Side chains at the interface of a minibinder and a STAS domain

A leucine on one of the target's helices lies where two helices of the starting binder meet it, within reach of both polar and nonpolar side chains. The target is a STAS domain-containing protein from Mycolicibacterium, and the binder has 93 residues. All structures and outcomes here come from computation, and none has been measured in an experiment.

Target sequence: MQEKNTAPIRFNSTHIGVRRALVDTSVISIQGQLCRPTTTSVWRTVEAELRRAPDSVALDLSDVTDIDAAGLSVLVSTAIRAGESDISFCLVGACEGAVGAALAQANLTDLFEIVPAATAP

Starting binder sequence: SFDEIIEVLKQMYRELKRSPPDGDSPEIVRRRLDRLGFDDEELPPSFRQLRRALDEFDRASPEEREFIYLMILLILYVLIREARRARRRRRRQ

Structure prediction before any mutation:
């Protein structure tokens, strides 16, 4: 369902969607790989949404199948940038799968607000 | 006091944000953390995580250092947020 005129971005088996629930909430969904080099497109999308200064941004990682160090850097950089801009930030579906394992291995899990996919906006 | 802790954490954050990646900023941050006077056993989990990240930075390769630097910034942001929340709760008492 499209509420705004945004198209998915495809790059190296990665799909990026942006959904805006209510005026002040953005959900950025990522499917497939969150790895170099696709992280460049992901970061560009995230940065554009943060520039809109919504009240909150969620990264929906429920369908991410693979993540590398560049992908983790995007998550960390997003949290930092959102925090500096007074934008609420959470990760969706990041407690399990490849993302959950990578966060736990890097000892990053507790630094993010993580919500289950069933309760995501 | 919470105001003093918050100011020290902000100084650490600012130091890291301005500095080149190959400078002395992580060592400066570590010295400021030590000045807060926590024993290792008394450190809140987020402060313990900060100290661990600083230690890992010293041992890391150049490629790993860039990521750990970002991780330290995020830990500091979380610590500042936690300290501000704790300060608000104290003022209600």
């Amino acid at each position: 369902m499209q509420e705004k005129n945004t198209a998915p971005i495809r790059f190296n088996s990665t799909h990026i969607g942006v959904r805006r629930a209510l005026v002040d909430t953005s959900v950025i969904s990522i499917q497939g790989q969150l790895c170099r080099p696709t992280t460049t497109s992901v970061w560009r999308t995230v940065e554009a949404e943060l520039r809109r200064a919504p009240d909150s941004v969620a990264l929906d990682l429920s369908d991410v199948t693979d993540i590398d160090a560049a992908g983790l850097s995007v998550l960390v950089s997003t949290a930092i940038r959102a925090g500096e801009s007074d934008i609420s930030f959470c990760l969706v579906g990041a407690c399990e799968g490849a993302v959950g394992a990578a966060l736990a291995q890097a000892n990053l899990t507790d630094l993010f607000e993580i919500v289950p996919a069933a309760t995501a906006p | 006091s919470f105001d003093e802790i918050i100011e020290v954490l902000k100084q650490m954050y600012r130091e890291l944000k301005r500095s080149p990646p190959d400078g002395d900023s992580p060592e400066i941050v570590r010295r400021r953390l030590d000045r807060l006077g926590f024993d290792d056993e008394e450190l809140p989990p987020s402060f313990r995580q900060l100290r661990r990240a600083l230690d890992e930075f010293d041992r890391a390769s150049p490629e790993e250092r860039e990521f750990i630097y970002l991780m330290i910034l995020l830990i500091l942001y979380v610590l500042i947020r936690e300290a501000r929340r704790a300060r608000r709760r104290r003022r209600r008492q």

That leucine is the target's Leu111, part of a nonpolar surface that includes Leu72, Val76, Ile80, Leu108 and Phe112. The binder lays its fourth helix along this surface. At the edges, binder Tyr13 and Lys17 meet target Glu84, and binder Arg81 and Arg85 pair with target Glu113. Each mutant is made from the best design so far, called the template, and compared with it. Substitutions are always in the binder.

1. Gln49 goes to Asp and Leu70 to Ile. Gln49, on the third helix, hydrogen-bonds to the backbone of target Asn107 and rests against Leu111, while Leu70, on the fourth, only grazes target Ser73, Val76, Ser77 and Ile80. The mutant ranks far worse, and no reliable complex is predicted. Asp is shorter than Gln and lacks its amide donor, which could cost the hydrogen bond, but either substitution may be responsible.

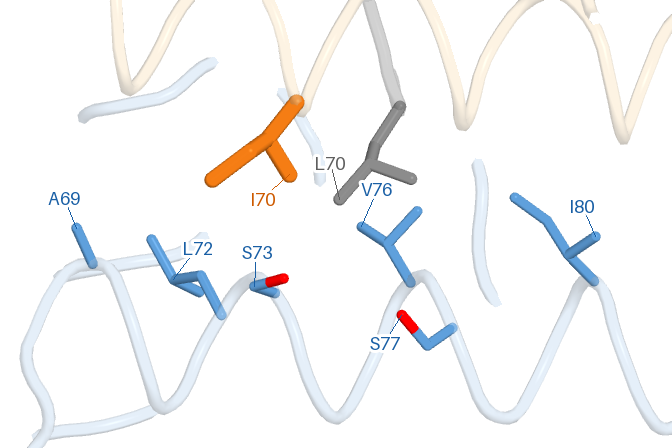
Leu70 to Ile near target Ser73, Val76, Ser77 and Ile80, with the old side chain gray, the new one orange and the target's residues blue. Only one of the repeated predictions is pictured each time, with dashes for its possible hydrogen bonds; the text counts only contacts that most of the models share.

2. Gln49 to Ser is paired with Leu74 to Val. Gln49 has the contacts just described, and Leu74, on the fourth helix, sits among target Val76, Ile80, Leu111 and Phe112. In silico, the pair underperforms by a wide margin. The model finds no convincing placement for the binder. Both side chains become shorter and may fall short of their partners, though their effects cannot be separated.

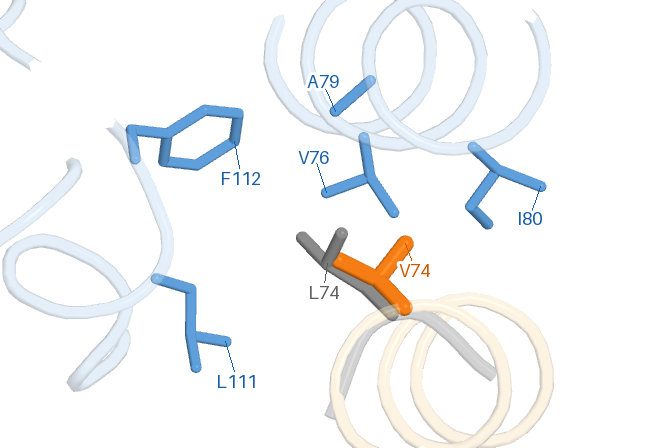
Leu74 to Val, laid onto the earlier design's pose, with target Val76, Ala79, Ile80, Leu111 and Phe112.

3. Leu74 becomes Phe, and Val78 becomes Met. Leu74 occupies its nonpolar hollow, and Val78, a helical turn farther on, leans on target Leu111. The modelled interaction gets much weaker, and the binder's position is left uncertain. Two larger side chains on the same helical face may crowd the target, although one alone might be enough to do so.

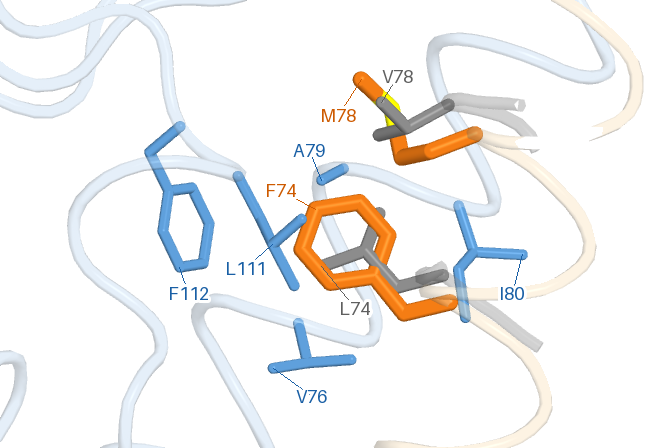
Leu74 to Phe and Val78 to Met, with target Val76, Ala79, Ile80, Leu111 and Phe112.

4. On the first helix, Tyr13 changes to Phe and Lys17 to Gly. Tyr13 lies against target Glu84 and hydrogen-bonds to it, and Lys17 forms a salt bridge with the same residue. This mutant is far inferior by the score and yields no dependable pose. Phe has no hydroxyl and Gly no charge, so the carboxylate presumably loses both partners. Gly may also loosen the helix.

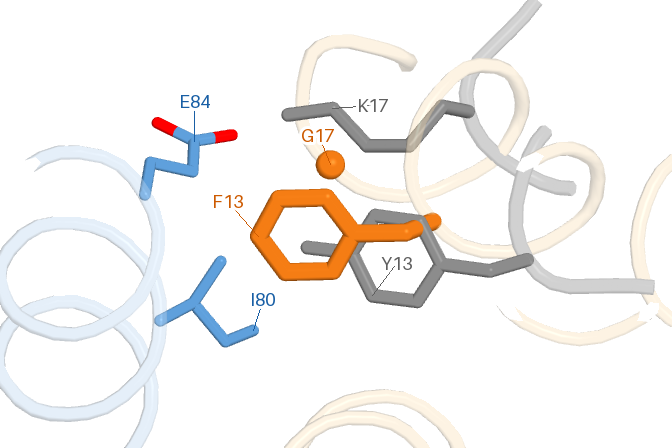
Tyr13 to Phe and Lys17 to Gly, with target Ile80 and Glu84.

5. Tyr13 to His changes only the aromatic partner of target Glu84 and leaves Lys17 in place. The substitution is expected to hurt badly. Again the complex cannot be modelled with confidence. His can donate a hydrogen bond, but its reach is shorter, so the position probably needs a donor held as far out as the Tyr hydroxyl.

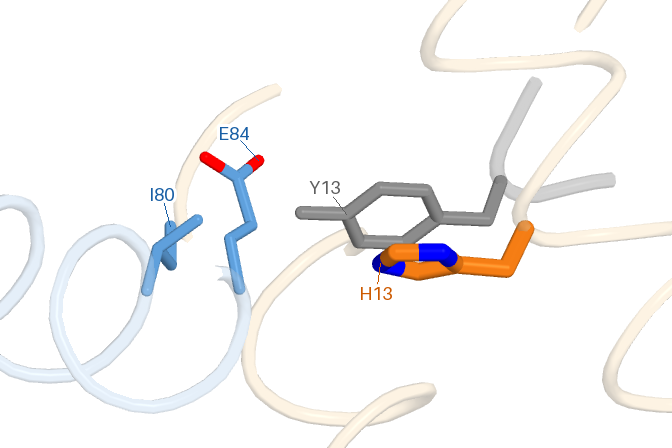
Tyr13 to His, with target Ile80 and Glu84.

6. Tyr77, on the fourth helix, is replaced by Val. The Tyr side chain lies over target Gly83. The mutant ranks better and becomes the template. Val77 itself only brushes target Ala79, Ile80 and Gly83, but its neighbours make new contacts: binder Phe67 with target Val76, Leu73 with Ile80, and Leu74 with Ala79. Meanwhile binder Val78 eases away from target Leu111. A plausible reading is that the bulky ring props the helices apart and a smaller side chain lets them settle together.

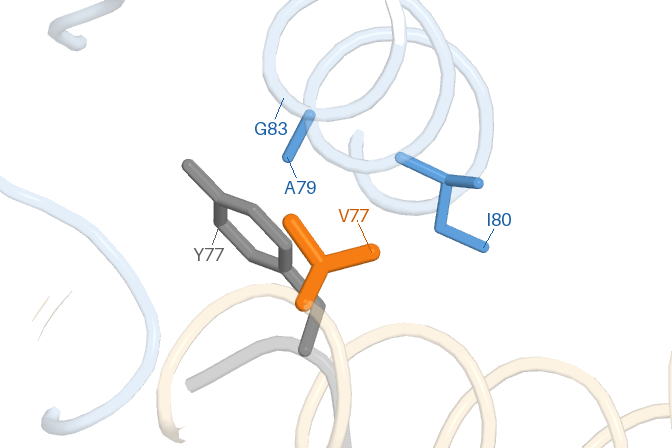
Tyr77 to Val, with target Ala79, Ile80 and Gly83.

7. Leu74 to Met is made on the Val77 template, where Leu74 touches target Val76, Ala79, Ile80, Leu111 and Phe112. It ranks far worse. Met reaches the very same residues, so the contacts do not explain the drop. Perhaps the branched Leu fills the hollow more snugly than a flexible, unbranched chain.

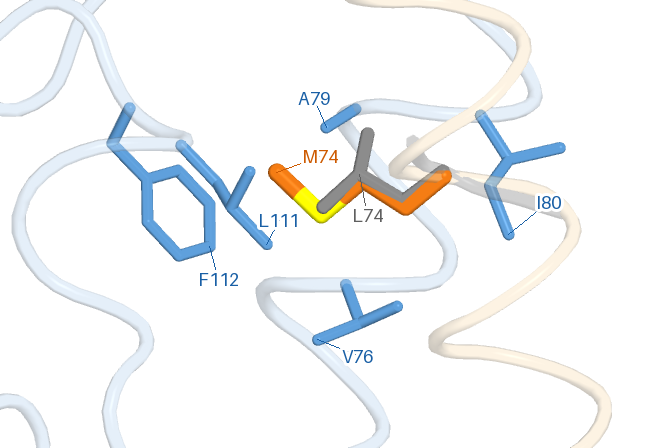
Leu74 to Met, with target Val76, Ala79, Ile80, Leu111 and Phe112.

8. Leu73, which rests on target Ile80 from the fourth helix, changes to Gln. By the score, the result is much inferior to the template. Gln73 still meets Ile80, and binder Tyr13 now touches it too. The likely cost is chemical, since an amide gives up favourable contact with water when it lies against a hydrocarbon side chain.

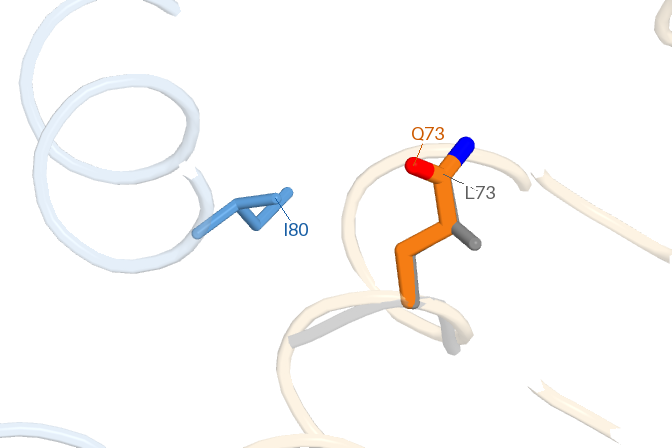
Leu73 to Gln, with target Ile80.

9. Leu74 to Gly removes the side chain that sits between target Val76, Ala79, Ile80, Leu111 and Phe112. The modelled interaction weakens sharply, and no trustworthy arrangement of the two chains emerges. Gly would leave a cavity in the middle of the interface and make the helix more flexible.

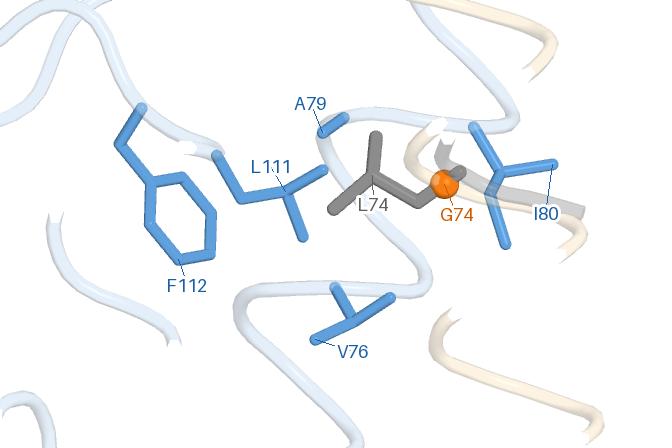
Leu74 to Gly, with target Val76, Ala79, Ile80, Leu111 and Phe112.

10. Leu74 to Asn puts a polar side chain of similar outline among the same nonpolar target residues. This mutant greatly underperforms in silico and has no well-defined pose. The surrounding side chains offer an amide no hydrogen-bond partners. Taken with the other substitutions here, this suggests that position 74 needs both the shape and the hydrophobicity of Leu.

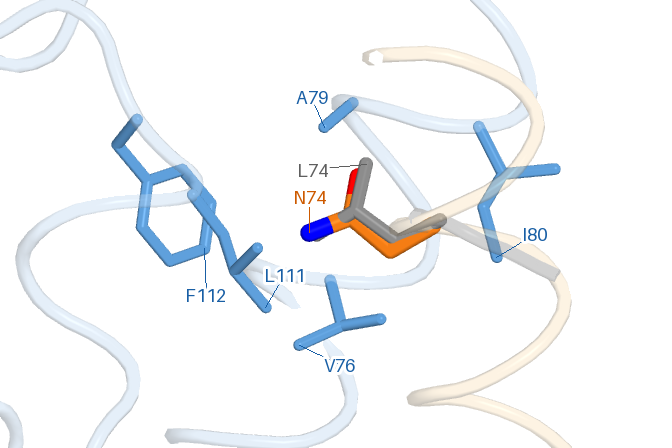
Leu74 to Asn, with target Val76, Ala79, Ile80, Leu111 and Phe112.

11. Ile75, a fourth-helix residue in contact with target Leu111, becomes Arg. The mutant ranks far below the template. Arg75 keeps the Leu111 contact and adds a salt bridge to target Asp110, but binder Leu74 loses touch with target Phe112. An exposed salt bridge often contributes little, and here it apparently cannot make up for the loss of a compact nonpolar side chain.

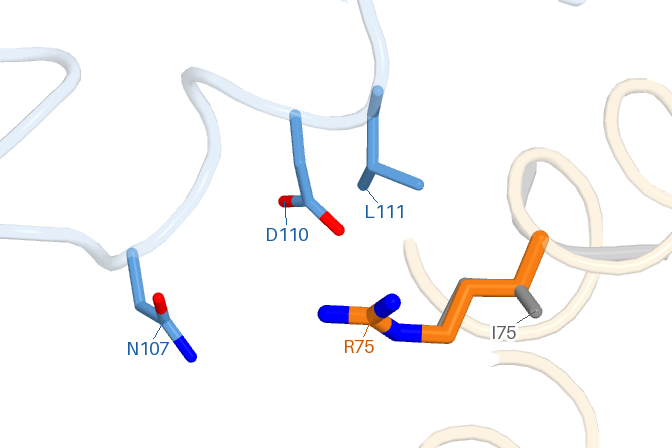
Ile75 to Arg, with target Asn107, Asp110 and Leu111.

12. Phe67 changes to Ile. From early in the fourth helix, the Phe ring covers target Leu72, Ser73, Val76 and Leu108. The change is expected to hurt a great deal. Ile67 retains Leu72 and Ser73 but misses Val76 and Leu108, while binder Leu70 gains target Ser73 and binder Met71 gains target Leu111. The size or shape of Ile seems a poor match for this patch.

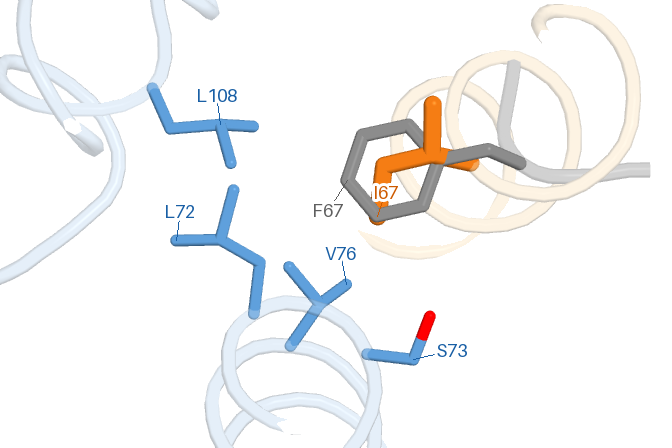
Phe67 to Ile, with target Leu72, Ser73, Val76 and Leu108.

13. Phe67 to Leu replaces the same ring over target Leu72, Ser73, Val76 and Leu108. The mutant ranks about level with the template, which keeps Phe. Like Ile, Leu67 touches only Leu72 and Ser73, and binder Met71 gains target Leu111. Binder Leu70 now meets target Val76 as well as Ser73, while binder Leu74 loses target Phe112. An aromatic ring therefore appears dispensable. Leu may fare better than Ile because it branches farther from the backbone, or because Leu70 takes over the Val76 contact.

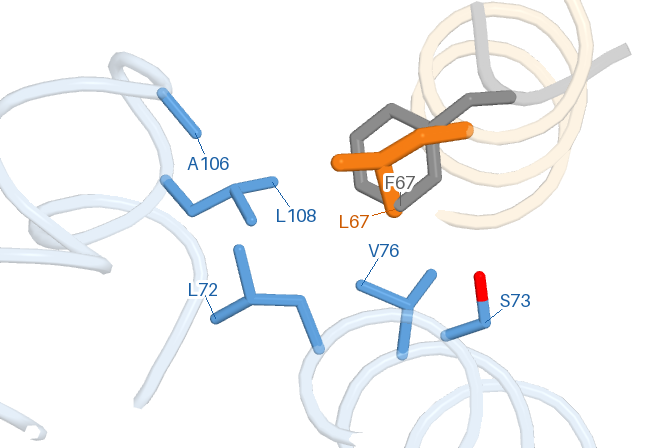
Phe67 to Leu, with target Leu72, Ser73, Val76, Ala106 and Leu108.

14. Leu70, in light contact with target Ser73, Val76, Ser77 and Ile80, goes to Asp. The modelled interaction becomes much weaker. Asp70 just skims Val76 and Ile80 and gains no polar partner on the target. A charge beside these nonpolar residues is probably costly to strip of water, so even a lightly touching position can have firm requirements.

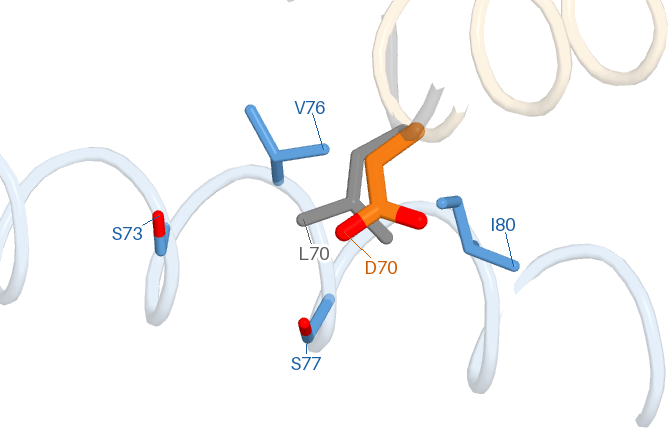
Leu70 to Asp, with target Ser73, Val76, Ser77 and Ile80.

15. Met71 to Arg comes with Leu73 to Phe, both on the fourth helix. Met71 lies against target Leu108, and Leu73 against target Ile80. The pair underperforms the template in silico. Arg71 touches Leu108 and also Leu111, and Phe73 stays on Ile80, so the contacts give no clear reason. Either bulkier side chain might fit awkwardly.

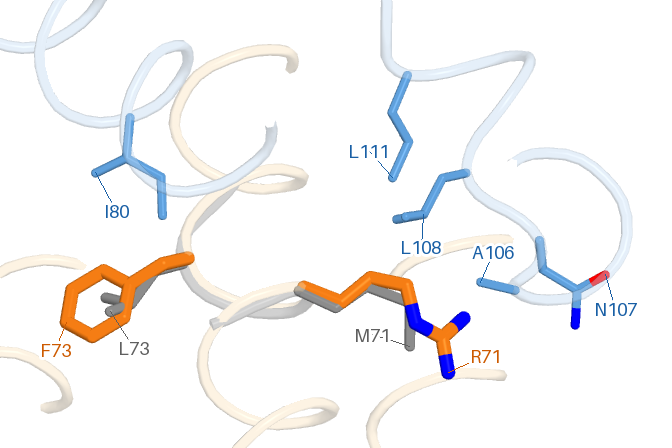
Met71 to Arg and Leu73 to Phe, with target Ile80, Ala106, Asn107, Leu108 and Leu111.

16. Met71 becomes Lys, and Val78 becomes Ile. In the template, Met71 contacts target Leu108, and Val78 scarcely reaches target Leu111. The mutant is superior by the score, and both substitutions are kept. Lys71 lies along Leu108 and Leu111 and hydrogen-bonds to the backbone of target Ala106. Ile78 makes full contact with Leu111, although binder Leu74 loses target Phe112. Lys may supply a nonpolar stem with a donor at its tip, and the extra carbon of Ile may close a gap, but neither can be credited alone.

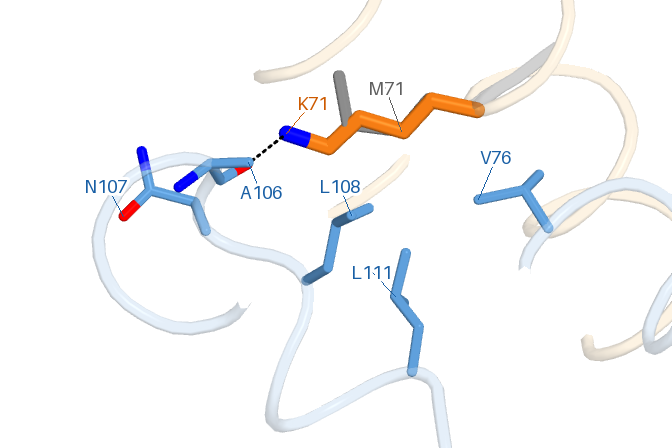
Met71 to Lys, with target Val76, Ala106, Asn107, Leu108 and Leu111.

The best design overall carries Met71 to Lys, Tyr77 to Val and Val78 to Ile. It ranks far better than the starting binder, and its interface is predicted with confidence.

Final binder sequence: SFDEIIEVLKQMYRELKRSPPDGDSPEIVRRRLDRLGFDDEELPPSFRQLRRALDEFDRASPEEREFIYLKILLILVILIREARRARRRRRRQ

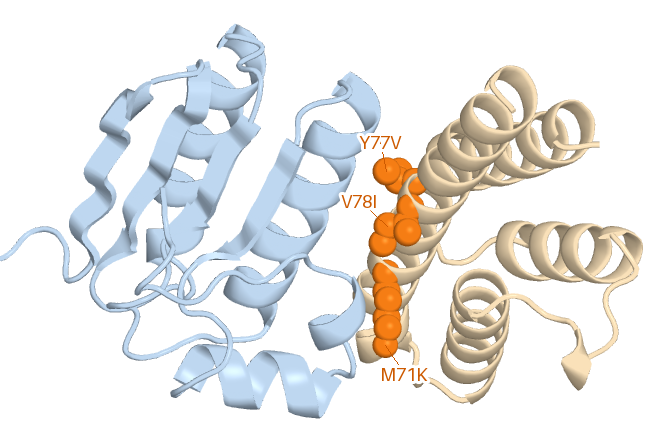
The whole final complex, with the target pale blue, the binder pale orange and the side chains that differ from the start as orange spheres.

The predictions favor a closely fitted nonpolar helix face against this target. Binder Leu74 is its centre, among target Val76, Ala79, Ile80 and Leu111, and no replacement tried is tolerated. Around it they favor Phe or Leu at 67 near target Leu72, Leu at 70 and 73 beside the target helix bearing Ser73 and Ile80, and Ile at 75 against target Leu111. Opposite target Gly83, position 77 does better with the small Val than with Tyr. Lys71 and Ile78 are favored as a pair, both touching target Leu111, with the Lys reaching the backbone of target Ala106.

At the edge, the predictions favor keeping binder Tyr13 and Lys17 on target Glu84, with the clearer evidence for Tyr13. The starting contacts of binder Gln49, Arg81 and Arg85 are not among those of the final interface, so their importance is uncertain. The changes to avoid are polar or charged side chains at 70, 73 and 74, a different shape at 74, Ile at 67, a shorter donor at 13, and giving up Ile75 for a salt bridge.